Scientist: The target is ENR28_02090, a UPF0235 protein from a Candidatus Woesearchaeota archaeon, and the binder is a nanobody, numbered sequentially along its chain.

Target sequence: MQLAEHIRNGKLAVRVKPNAKETKIQGYDDGRKAVLIDVAAPPEDDKANVELLKFLKRELGKPVLLHSGATSREKIISVP

Starting nanobody: QVQLQESGGGLVAAGGSLRLSCAASGNTSSIKNIGWYRQAPGKERELVASIIEGVLASYADSVKGRFTISRDNAKNTVYLAMASLKPEDTAVYYCAASLNFYSSRALRRPSNWDYWGQGTQVTVSS

Modelled complex:
Amino acid sequence: MQLAEHIRNGKLAVRVKPNAKETKIQGYDDGRKAVLIDVAAPPEDDKANVELLKFLKRELGKPVLLHSGATSREKIISVP
Amino acid sequence: QVQLQESGGGLVAAGGSLRLSCAASGNTSSIKNIGWYRQAPGKERELVASIIEGVLASYADSVKGRFTISRDNAKNTVYLAMASLKPEDTAVYYCAASLNFYSSRALRRPSNWDYWGQGTQVTVSS
Repeated sequence: MQLAEHIRNGKLAVRVKPNAKETKIQGYDDGRKAVLIDVAAPPEDDKANVELLKFLKRELGKPVLLHSGATSREKIISVP
Repeated sequence: QVQLQESGGGLVAAGGSLRLSCAASGNTSSIKNIGWYRQAPGKERELVASIIEGVLASYADSVKGRFTISRDNAKNTVYLAMASLKPEDTAVYYCAASLNFYSSRALRRPSNWDYWGQGTQVTVSS
């Protein structure tokens, strides 16, 4: 899946499932307009957020920022 | 060994802006977390902002929306852009680096940081 096609106005909406065996793109939720991402890290102590941002930086080839949703499964990522 | 050098401090009027820089040198590839502390007269050092594992920015509640931490990897430099400055932001600002992963909460403990800069004074006048 190409993440770039889901970036709107410099923002990427994601929905995270923590505690996965592997960090990967699972698909796209058309109803929520969000990319579904498994994250191979627990949700507590910033671990899932760090793993998610490392994954997205690698997939997009540039730094990204957590815009909102630090304590939510539904997050907005700023892609400068 | 890691060396950290802050710069960019000074005197600024309330409501103004300032950008601090922290240049890192030495074994910089070993750094897991980098952040900014401040110490006002008569107070303990407090964590202001951090970048965890190079990717996650975190801020103290007192500076959210006004301060931005950022990084230039090519220069091994971390910045703290400070806007809407208030007299209570007056402090010596310290750059710090940690070689181990810690959560944003754990990084509020100064003992979890392995290297410290010498500090740069920020003074906000009314």

What is the site like?

Colleague: An acidic loop carrying D45 and D46 leads into a helix, where hydrophobic V50 and L53 lie among lysines, with a strand alongside. The nanobody meets it through CDR2 and CDR3. All structures and effects here are predictions, with no measurements behind them.

Scientist: What does L56F/F101Y/S104T do?

Colleague: The design ranks far lower than the start. Binder L56, in CDR2, originally nestles against target D46, N49, V50, L53 and L66, while in CDR3, F101 rests on target K47 and S104 hydrogen-bonds to D46. All three side chains grow, and the model no longer places the nanobody reliably. This design alone cannot single out a cause.

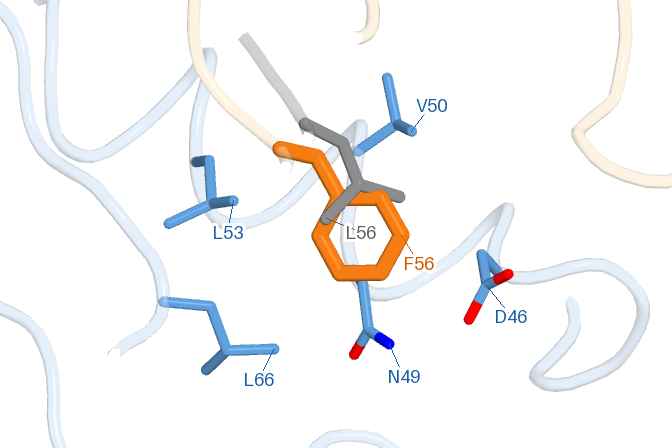
Binder L56F, with the old side chain gray, the new one orange, and target D46, N49, V50, L53 and L66 blue. Each close-up shows one of several predicted models, with close polar atoms joined by dashes; the text counts only contacts that most of the models share.

Scientist: And V55A/L56F/R105D?

Colleague: It is predicted to bind much worse, with no dependable pose. Binder V55 normally covers target V50, L53 and K54, and alanine offers less surface. Binder R105, in CDR3, has no steady contact, but aspartate reverses its charge near an acidic loop. Both designs so far share L56F, which makes it a suspect.

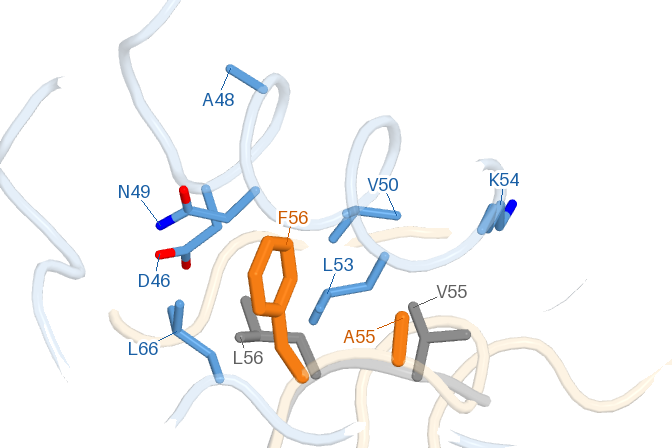
L56F and V55A overlaid on the baseline pose, near target V50, L53, K54 and L66.

Scientist: What about L56Q alone?

Colleague: That is far less likely to bind, by the model, and its placement is uncertain. Glutamine is roughly leucine's size, but its polar amide probably suits target V50, L53 and L66 poorly.

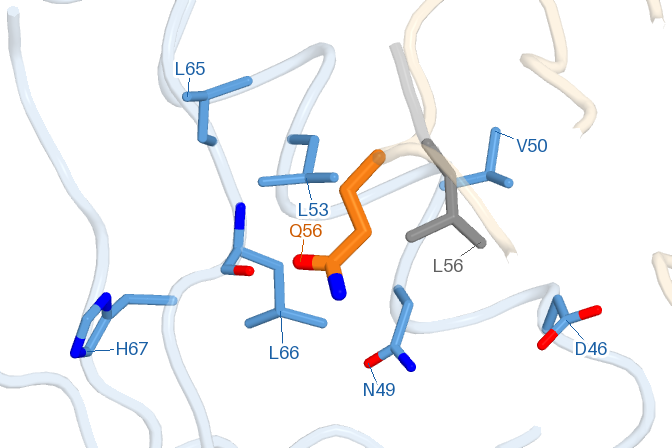
L56Q overlaid on the baseline pose, near target V50, L53 and L66.

Scientist: How does F101L/S103D/R105N fare?

Colleague: We expect a much weaker binder, without a settled pose. The ring that lies on target K47 is gone, and binder S103, which touches target D45, becomes an acid itself. Along with the lost arginine charge, that could make CDR3 repel the acidic loop, though the effects cannot be separated.

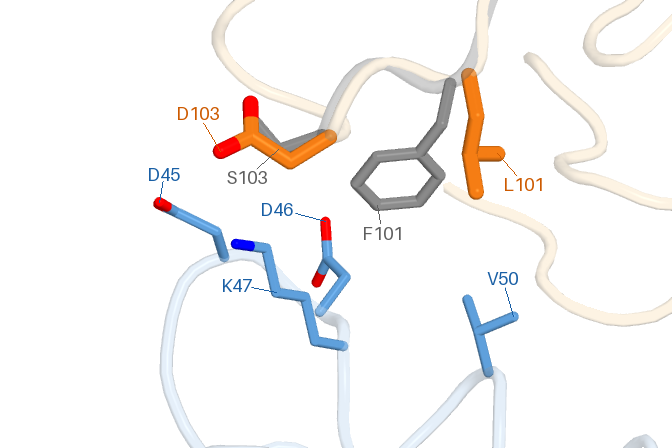
S103D and F101L overlaid on the baseline pose, near target D45, D46, K47 and V50.

Scientist: What happens with S104A?

Colleague: The ranking is essentially unchanged, so the start remains the baseline. Serine bonds to target D46 through both hydroxyl and backbone, and alanine keeps the backbone hydrogen bond. Binder L56 also loses touch with target N49. Neither that contact nor the hydroxyl seems to matter much.

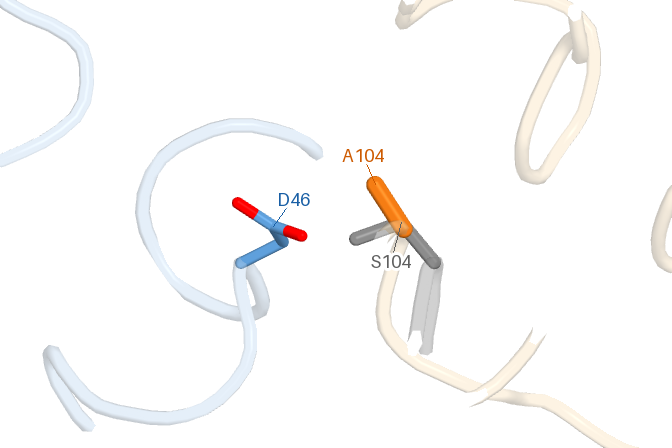
S104A beside target D46.

Scientist: And F101Y by itself?

Colleague: The modelled interface improves, and this becomes the baseline. The ring still lies against target K47, and tyrosine adds a hydrogen bond to the backbone of target D45. Its hydroxyl plausibly anchors CDR3 without sacrificing any packing. This also points to L56F or S104T as the trouble in the first design.

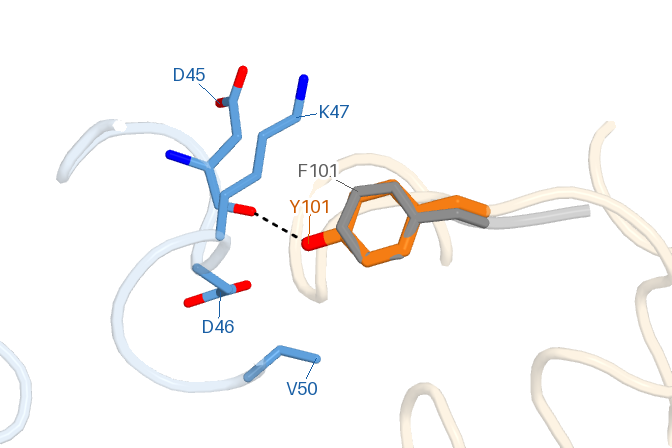
F101Y with target D45, D46, K47 and V50.

Scientist: With tyrosine in place, what does V55A/L56W/R105N give?

Colleague: A design that ranks far lower and has no reliable pose. In the baseline, binder V55 and L56 both lie on target V50 and L53. Shrinking one and enlarging the other may spoil their joint fit, though the arginine changes too.

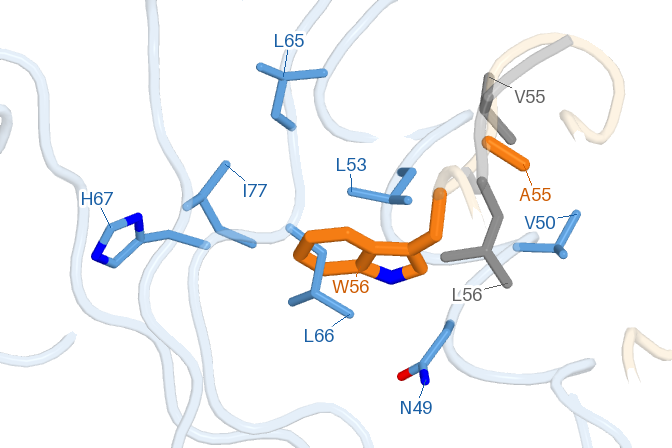
L56W and V55A overlaid on the baseline pose, near target V50, L53, L65 and L66.

Scientist: What about E53W?

Colleague: Predicted binding is much worse. Binder E53, in CDR2, leans on target V50 and K54 and forms a salt bridge with that lysine. Tryptophan cannot pair with the charge and needs more room, and either could explain why the pose becomes uncertain.

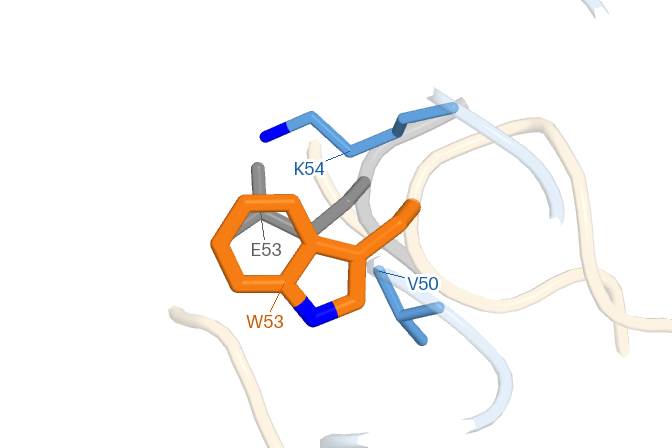
E53W with target V50 and K54.

Scientist: How about L56G?

Colleague: By the model, binding becomes far less likely, and no clear pose emerges. Glycine removes the side chain that meets target D46, V50 and L53, presumably leaving a gap and loosening CDR2.

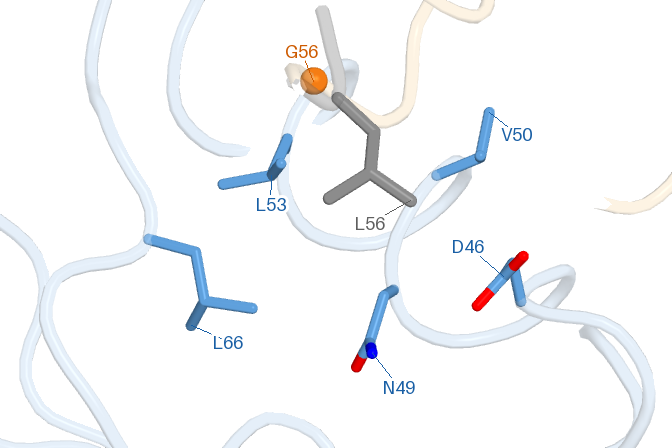
L56G overlaid on the baseline pose, near target D46, V50 and L53.

Scientist: And L56W on its own?

Colleague: This is expected to be a much weaker binder, again with uncertain placement. Tryptophan is hydrophobic, but its broad, rigid rings may not fit where leucine meets target V50 and L53. So this substitution does great harm even without V55A and R105N.

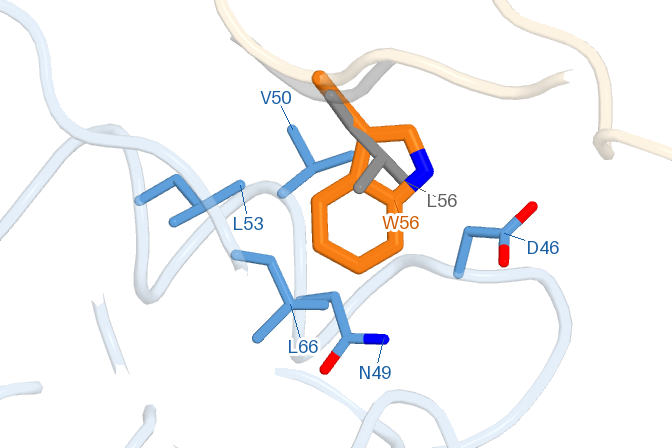
L56W overlaid on the baseline pose, near target V50, L53 and L66.

Scientist: What does R105K do?

Colleague: It ranks about level with the baseline and is not carried forward. Neither arginine nor lysine makes a lasting target contact. Both are positive, so this leaves open whether the charge matters.

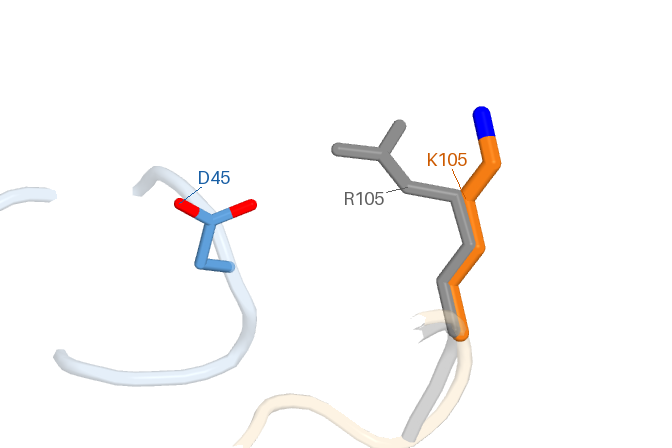
R105K near target D45.

Scientist: What comes of L56T?

Colleague: The modelled interface deteriorates sharply, leaving no trustworthy pose. Threonine is shorter and more polar than leucine, and probably cannot cover target V50 and L53 as well. With larger, smaller and polar replacements all faring badly, the spot appears to need both leucine's shape and its hydrophobicity.

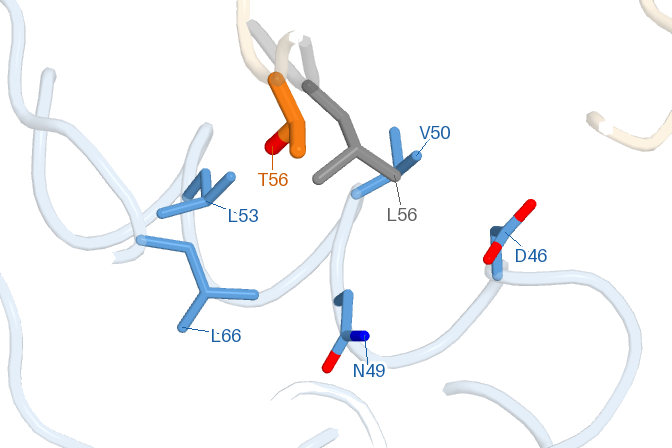
L56T overlaid on the baseline pose, near target V50, L53 and L66.

Scientist: And S103T?

Colleague: That design is predicted to bind far worse, and the model cannot place it with confidence. Binder S103 sits against target D45. Threonine keeps the hydroxyl and adds just a methyl group, which suggests either very little room or a loop shape that tolerates branching poorly.

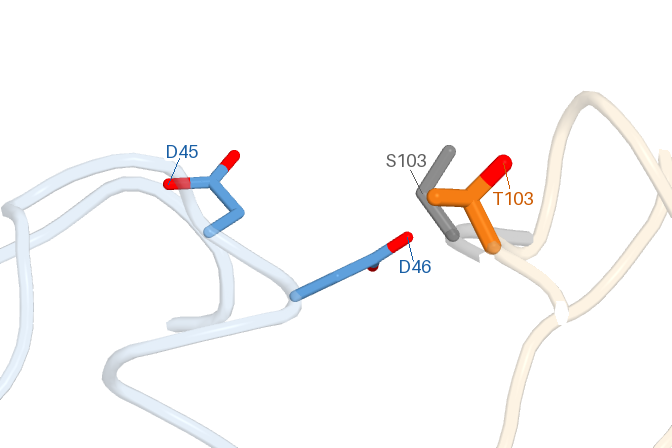
S103T with target D45 and D46.

Scientist: What about S103G?

Colleague: It ranks far higher and becomes the baseline, keeping F101Y. Where serine presses on target D45, glycine only grazes D45 and D46, while binder Y101 gains a contact with target V50. Removing the side chain may relieve crowding or free the backbone, letting CDR3 settle better. That would also fit the results with threonine and aspartate.

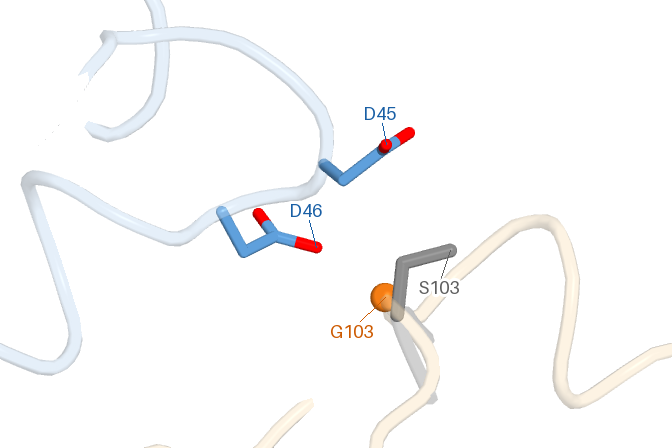
S103G with target D45 and D46.

Scientist: How does G54D/A57L/S58T compare?

Colleague: We expect a stronger binder, so all three substitutions join the baseline. None of these CDR2 positions has a steady contact beforehand. Now binder D54 forms a salt bridge with target K57, and binder L57 rests on target L65 in the strand, while T58 still has no regular partner. Binder I52 loses contact with target V50, as does binder L56 with N49. The new charge pair and hydrophobic contact plausibly outweigh those losses, but no substitution can be credited individually.

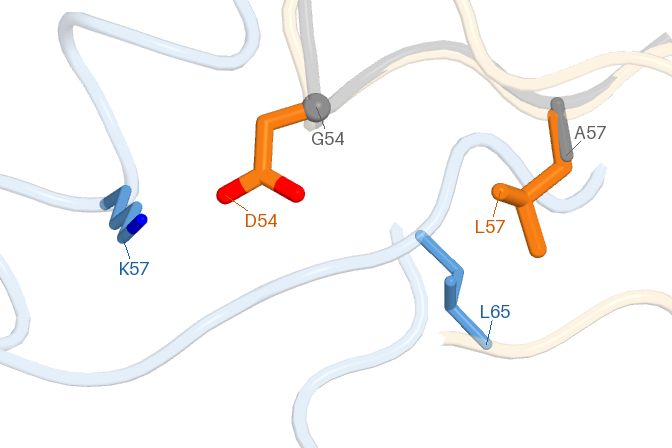
G54D and A57L with target K57 and L65.

Scientist: And Y101L?

Colleague: It ranks lower, so tyrosine stays. Leucine gives up the hydrogen bond to the backbone of target D45 and the packing against K47 and V50. It makes a backbone hydrogen bond to K47 instead, and the backbones of binder G103 and R105 now bond to D45. Those bonds apparently do not make up for the ring and its hydroxyl.

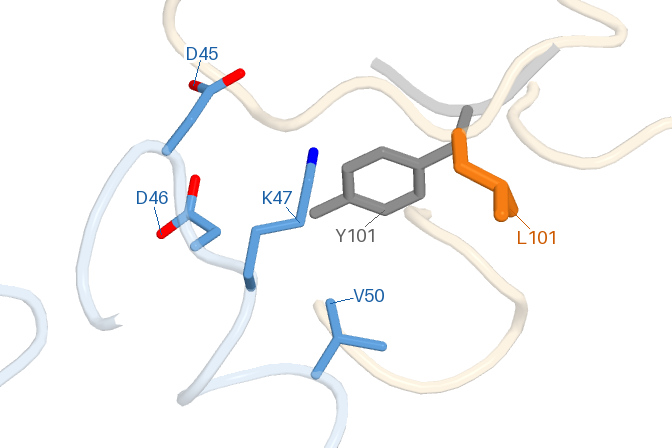
Y101L with target D45, D46, K47 and V50.

Scientist: Which design is best overall?

Colleague: The one carrying G54D/A57L/S58T/F101Y/S103G. It ranks far higher than the start, and its modelled interface is confident.

Final nanobody: QVQLQESGGGLVAAGGSLRLSCAASGNTSSIKNIGWYRQAPGKERELVASIIEDVLLTYADSVKGRFTISRDNAKNTVYLAMASLKPEDTAVYYCAASLNYYGSRALRRPSNWDYWGQGTQVTVSS

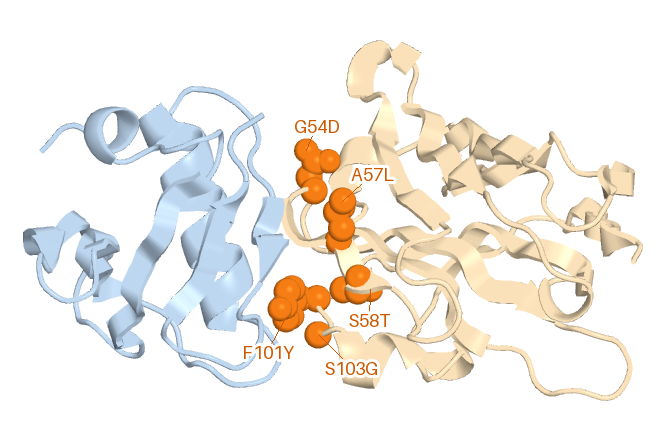
The whole final complex, with the target pale blue, the binder pale orange and the side chains that differ from the start as orange spheres.

Scientist: So what does this target want from a binder?

Colleague: In CDR2, the predictions favor a closely fitted hydrophobic center, with binder V55 and especially L56 on target V50 and L53. Around it they favor acids at binder 53 and 54, facing target K54 and K57, and leucine at binder 57 against target L65, though the last two pairings appear only together.

In CDR3, they favor tyrosine at 101, to lie on target K47 and V50 and bond to the D45 backbone, and glycine at 103. Position 104 bonds to target D46 through its backbone with either serine or alanine, and 105 accepts arginine or lysine. They argue against larger, smaller or polar replacements for L56, tryptophan at 53, leucine at 101, and added bulk at 103 beside the target's acidic loop.